# Substitutions in a minibinder against a Chlorellaceae glutaredoxin domain

The site on this glutaredoxin domain-containing protein from Chlorellaceae posed a mixed chemical problem. Exposed tyrosine and proline rings offered surfaces to cover, but beside them lay charged side chains, which are costly to bury without a partner. Structures and outcomes here were all computed, so every statement about binding is a prediction.

Target sequence: MGLGASRLTPEAMSAAKQLVDSTISGNKVVIFSKTYCPYCVKGKRALEKFLPKSKITAIELDGRNDGAAIQDYLLELTGGRSVPRVFIDGQFIGGGDDTDALARNGKLEVMLRNAGVL

Starting binder: GLSEEELEEKVREALEEMREIRREKIEKLVEKRGGKLKKEEAERYYDLMVREVVEELVRGEPDYDELAERILSRISEEDREDFREEIEDFLGR

Initially, the binder's first helix lay against target Tyr36, its second covered Pro38 and Tyr39, and its tail reached Arg81 and Val83. Each round modified the best design so far and was compared with it.

## Round 1: R22F and L57Q

Binder Arg22, in helix 1, packed on target Tyr36, and Leu57, in helix 2, on Pro38 and Tyr39. Predicted binding was essentially unchanged, and the pair was set aside. Phe22 found no stable partner, while Gln57 kept the packing and hydrogen-bonded to the Pro38 backbone, suggesting room for a polar group there.

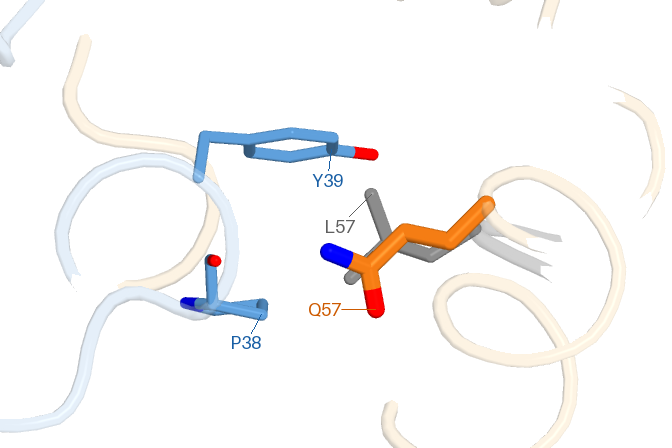
L57Q beside Pro38 and Tyr39, with the old side chain gray, the new one orange and target residues blue. These views use one predicted model apiece and draw its polar contacts as dashes; the discussion ignores those that don't recur across predictions.

## Round 2: I21V and F90V

Binder Ile21 touched target Tyr36, and Phe90, in helix 4, touched Tyr36 and Pro38. The variant scored below the start and could not be placed reliably. Shrinking both side chains probably left the rings poorly covered.

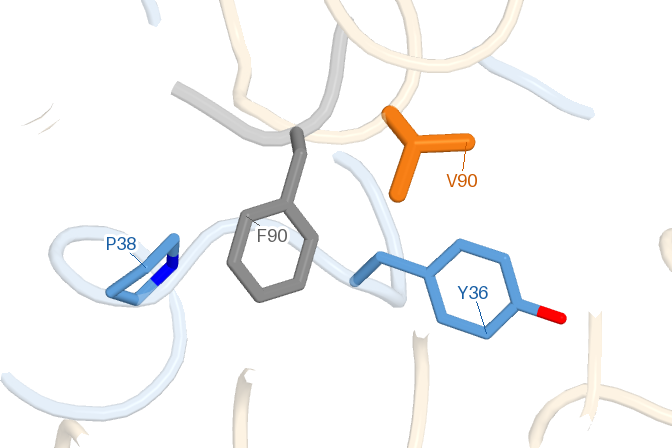
F90V with target Tyr36 and Pro38.

## Round 3: E17T

Binder Glu17, in helix 1, formed a salt bridge with target Arg45. Threonine was predicted to be tolerated but was not kept. It made no lasting contact, while binder Asp89 gained a hydrogen bond to Tyr36. The bridge appeared dispensable.

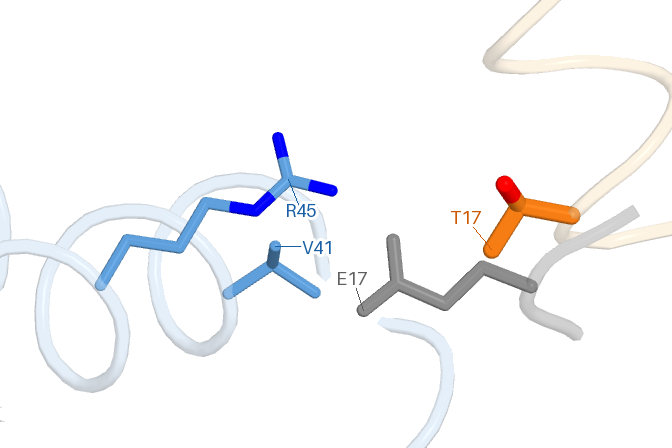
E17T near target Val41 and Arg45.

## Round 4: Y64V

Binder Tyr64, in helix 3, rested on target Tyr39. Valine left predicted binding about the same. It lost that contact, implying that the ring contributed little here.

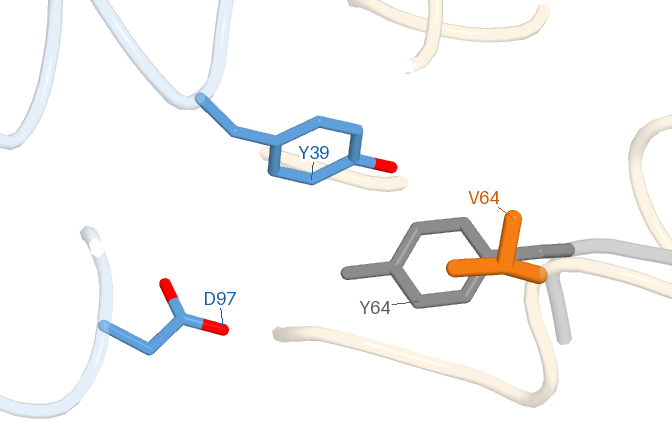
Y64V with target Tyr39 and Asp97.

## Round 5: Y64L

Leucine next replaced the same tyrosine against target Tyr39. It too was predicted to be tolerated, and the starting design stayed. Leu64 did reach Tyr39, but preserving the contact brought no evident benefit.

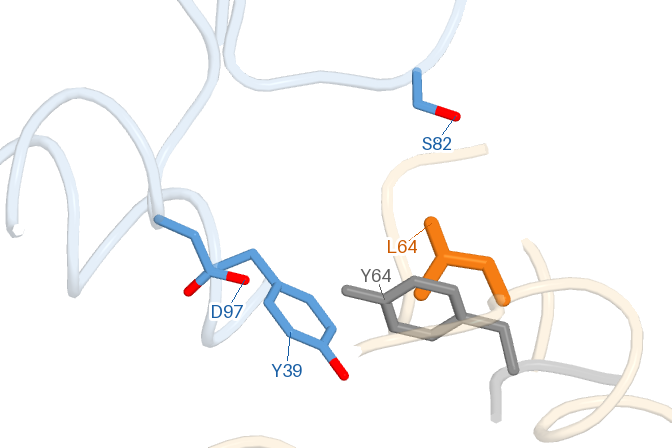
Y64L among target Tyr39, Ser82 and Asp97.

## Round 6: R22I and G92D

Binder Arg22 lay on target Tyr36, and Gly92, in the tail, made a backbone hydrogen bond with Val83. The pair scored level with the start and was dropped. The binder docked differently, with Ile22 disengaged and Asp92 near the like-charged target Asp100, so the tie said little about the original contacts.

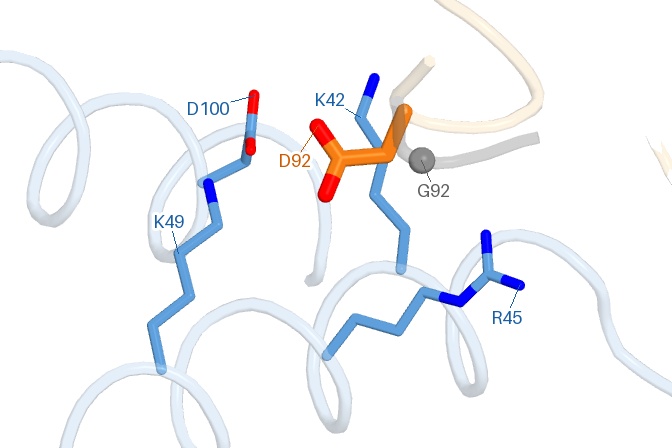
G92D, with the old binder overlaid on the new pose, and target Lys42, Arg45, Lys49 and Asp100.

## Round 7: L57V and Y64F

Binder Leu57 covered target Pro38 and Tyr39, and Tyr64 also met Tyr39. Predicted binding improved, and this became the best design so far. Val57 and Phe64 only grazed Tyr39, but binder Ile21 gained packing on Thr35 and Lys25 a salt bridge with Asp62. The smaller side chains may have let the binder settle differently, though neither was tested alone.

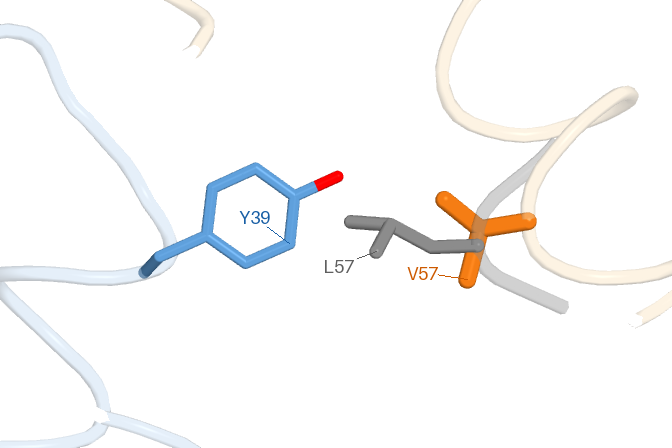
L57V beside target Tyr39, with the old binder overlaid on the new pose.

## Round 8: V57P and L91E

Binder Val57 brushed target Tyr39, and Leu91, in helix 4, brushed Cys37 and Tyr39. The pair was predicted to be severely damaging, and no dependable pose emerged. Proline may have disrupted helix 2, or glutamate may have put a charge against a largely nonpolar surface.

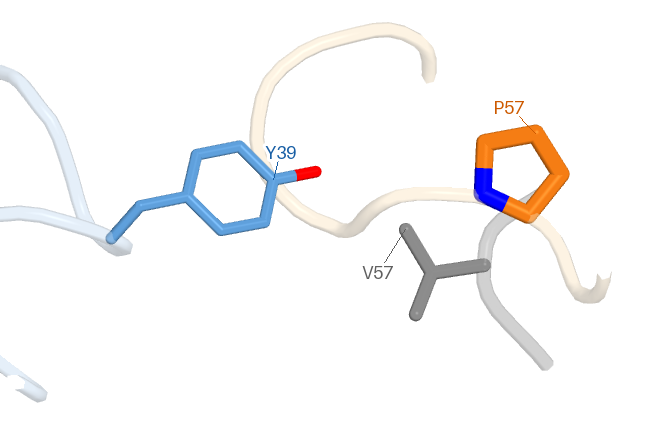
V57P overlaid near target Tyr39.

## Round 9: M18N and E56F

Binder Met18, in helix 1, packed on target Tyr36 and Val41, while Glu56, in helix 2, had no regular partner. The variant scored above the best design so far and replaced it. Asn18 lay against Thr35, and Phe56 skimmed Tyr39. The pose shifted, bringing binder Val11, Val53 and Val57 onto Pro38, and that nonpolar cover plausibly outweighed the lost Lys25 salt bridge.

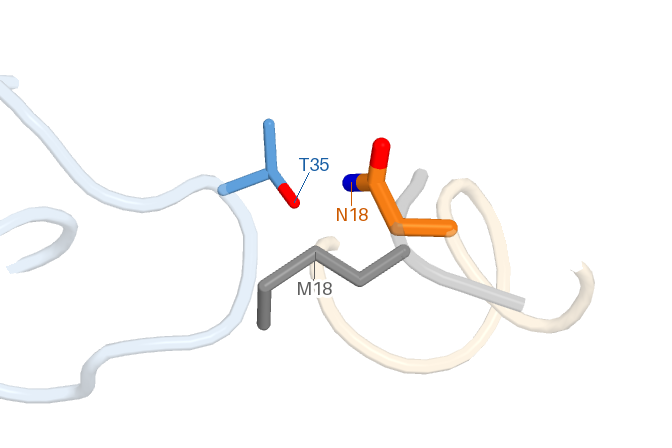
M18N beside target Thr35, with the old binder overlaid on the new pose.

## Round 10: R22H

Binder Arg22 now had no persistent target contact. Histidine sharply reduced predicted binding and left the pose uncertain. The contacts did not explain this.

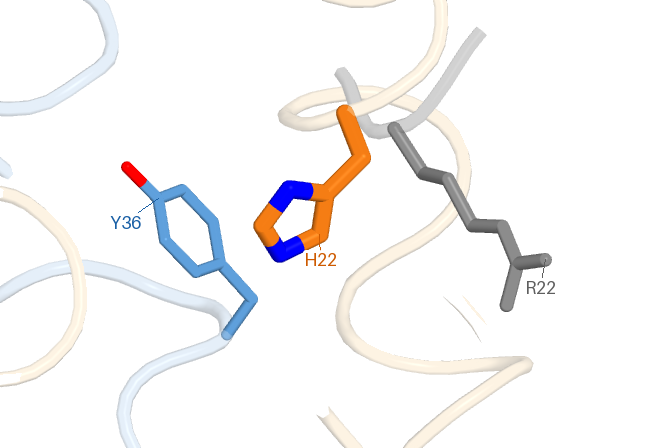
R22H overlaid near target Tyr36.

## Round 11: I21H and F90A

Binder Ile21 packed on target Tyr36, and Phe90 on Tyr36 and Pro38. The pair scored far below the best design so far. In a shifted pose, His21 hydrogen-bonded to Asp62 and the Ala90 backbone to Cys37, while binder Val11 left Pro38. As in round 2, removing nonpolar cover from the rings was a likely cost.

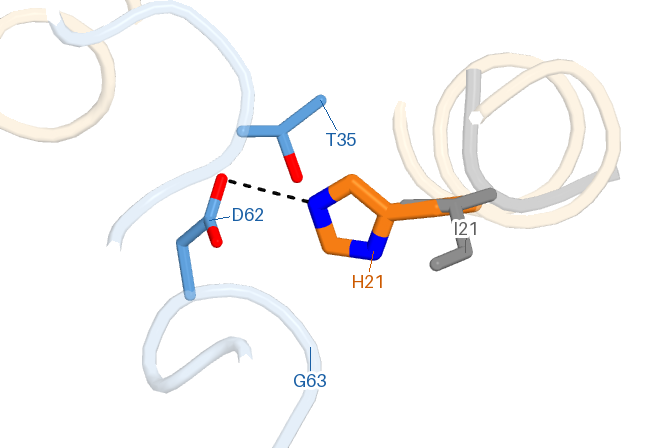
I21H with target Thr35, Asp62 and Gly63, the old binder overlaid on the new pose.

## Round 12: L15E and R93I

Binder Leu15, in helix 1, packed on target Tyr36, and the terminal Arg93 lightly touched Lys34, Gln71, Arg81 and Ser82. Predicted binding was greatly reduced, with no trustworthy pose. Glutamate probably suited the ring poorly, although losing Arg93 could also have mattered.

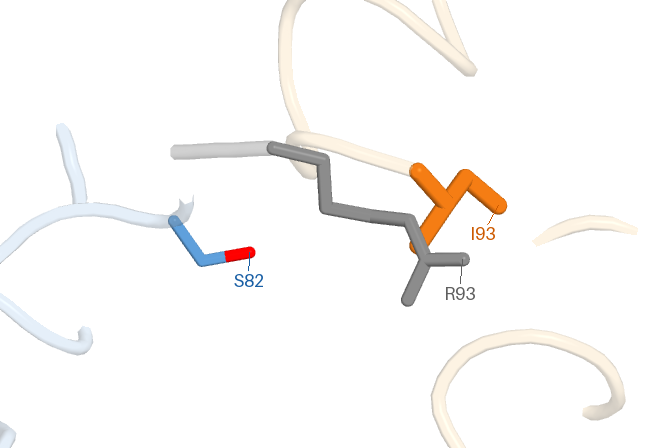
R93I overlaid near target Ser82.

## Round 13: D89E and R93E

Binder Asp89, in helix 4, formed a salt bridge with target Lys34 and a hydrogen bond with Tyr36, while Arg93 had only its glancing contacts. The pair was predicted to be highly damaging. The pose moved, Glu89 merely brushed Lys34 and Asp62, and Glu93 held no contact. The longer acid may have fitted badly, but the charge reversal at position 93 could equally have been responsible.

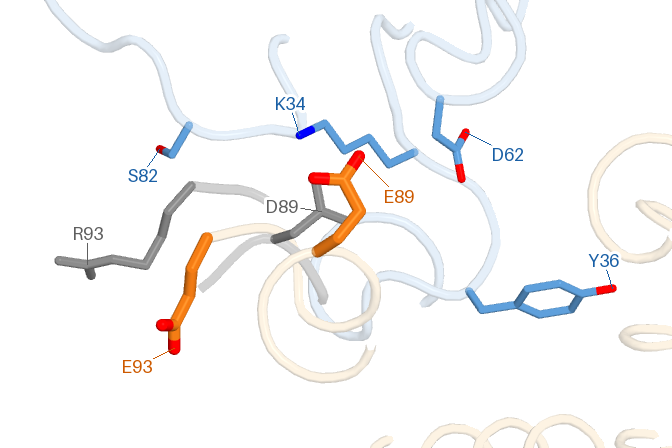
D89E and R93E with target Lys34, Tyr36, Asp62 and Ser82.

## Round 14: V11I

Binder Val11, in helix 1, packed on target Pro38 and Val41. Isoleucine scored far above it and was carried forward. Ile11 kept both partners, while binder Ala14 gained Val41 and Leu2 reached Lys49 and Arg104. The extra methylene probably improved the fit and seated the binder's N-terminal end.

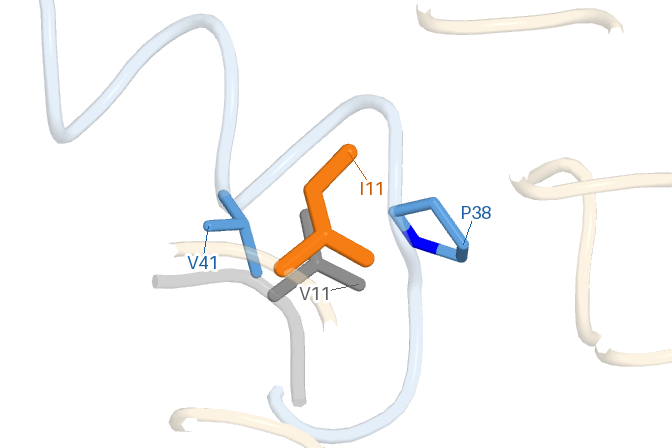
V11I against target Pro38 and Val41.

## Round 15: I11L

Binder Ile11, on target Pro38 and Val41, was exchanged for its isomer. Predicted binding fell steeply. Leu11 touched the same residues, but binder Ser3 and Leu7 lost Arg45, and Leu2 lost Arg104. Shape seemed decisive, since leucine lacks the branch near the backbone that valine and isoleucine share.

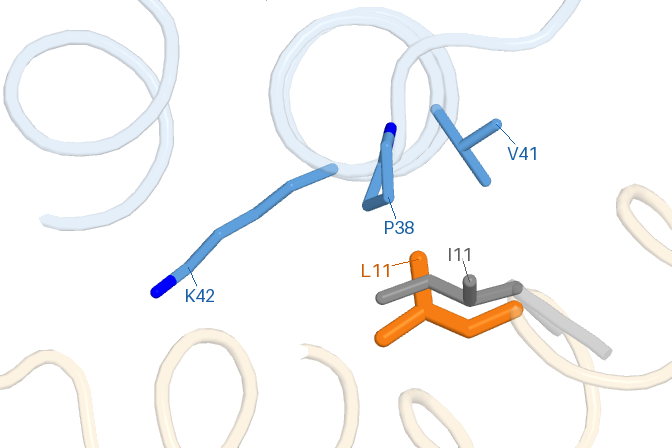
I11L with target Pro38, Val41 and Lys42.

## Round 16: I11R

Arginine then replaced Ile11 over target Pro38 and Val41. It scored far below isoleucine. Arg11 made no consistent contact, and binder Leu2 lost Arg45, Lys49 and Arg104. A long cation was presumably ill suited to a nonpolar patch bordered by positive charges.

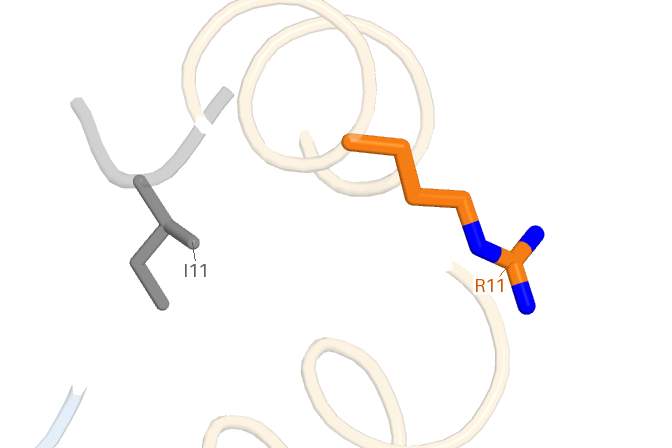
R at position 11 (I11R), with the old binder overlaid on the new pose.

## Round 17: L2V and R22S

Binder Leu2, in the N-terminal loop, packed on target Arg45, Lys49 and Arg104, and Arg22 was back on Tyr36. The pair was predicted to be very damaging. Neither new residue held the target, the pose shifted, and binder Leu7 left Lys42 and Arg45. Both side chains may have been too short, and their effects could not be separated.

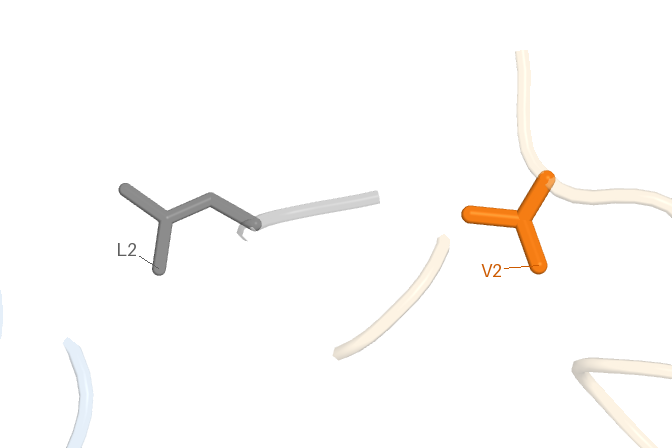
L2V, with the old binder overlaid on the new pose.

## Round 18: K10Y

Binder Lys10, in helix 1, lay along target Arg45. Predicted binding barely changed, and lysine stayed. Tyr10 packed on Val41 and Arg45 and hydrogen-bonded to Glu48, gains perhaps offset by the loss of binder Ser3's hydrogen bond to Arg45.

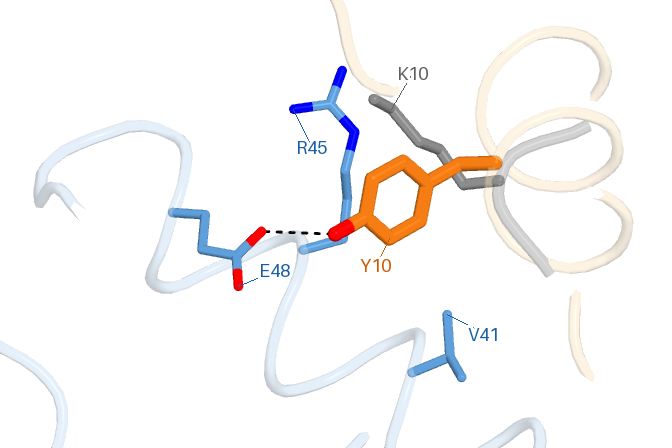
K10Y among target Val41, Arg45 and Glu48.

## Round 19: L91V

Binder Leu91 packed on target Tyr39. Valine was predicted to be tolerated but was not adopted. It kept that contact, although binder Phe64 lost Tyr39, so a smaller nonpolar side chain apparently sufficed.

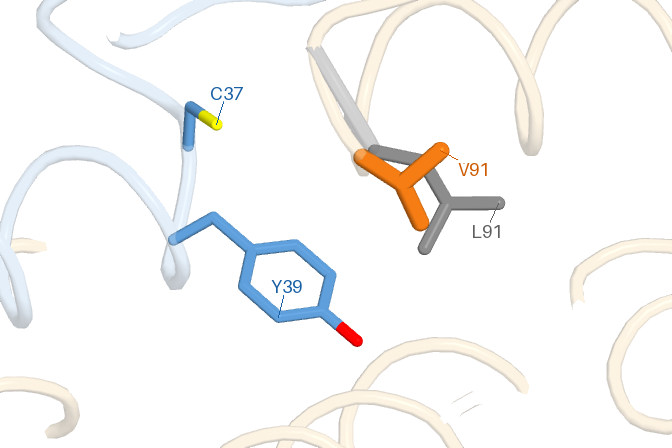
L91V beside target Cys37 and Tyr39.

## The best design and what the target favors

The best design came from round 14 and carried V11I, M18N, E56F, L57V and Y64F. It scored far above the start, with a confidently predicted interface.

Final binder: GLSEEELEEKIREALEENREIRREKIEKLVEKRGGKLKKEEAERYYDLMVREVVEFVVRGEPDFDELAERILSRISEEDREDFREEIEDFLGR

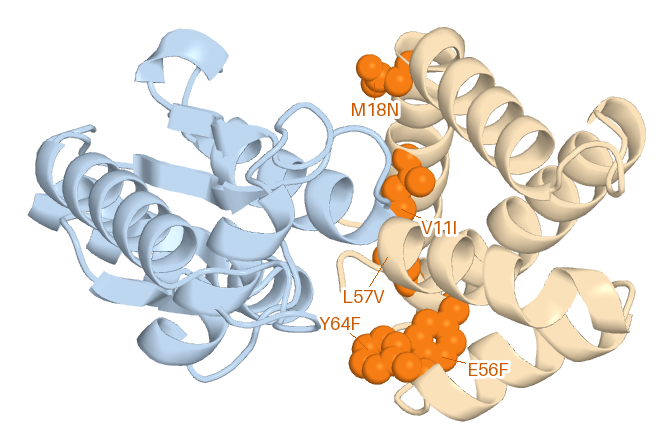
The final complex, with the target pale blue, the binder pale orange and side chains that differ from the start as orange spheres.

The predictions favored close nonpolar cover of target Tyr36, Pro38, Tyr39 and Val41. The clearest preference was for isoleucine at binder position 11, against Pro38 and Val41. Binder Leu15, Ile21 and Phe90 covered Tyr36, helped by Arg22, Lys25 and Tyr46, while Val57, Phe64 and Leu91 met Tyr39. Positions 64 and 91 accepted smaller nonpolar residues.

Around that center, the favored design laid Leu2 and Leu7 along the target's basic side chains, probably using their hydrocarbon stems. It also paired Asp89 with target Lys34 and bonded the Gly92 backbone to Gln71 and Val83.

The predictions argued against leucine or arginine at position 11 and histidine at 22. Less certainly, because these came in pairs, they disfavored shrinking residues 2, 21 or 90, proline at 57, and glutamate at 15, 89, 91 or 93. New hydrogen bonds alone did not ensure better predicted binding, and the largest gain came from a small adjustment of nonpolar shape.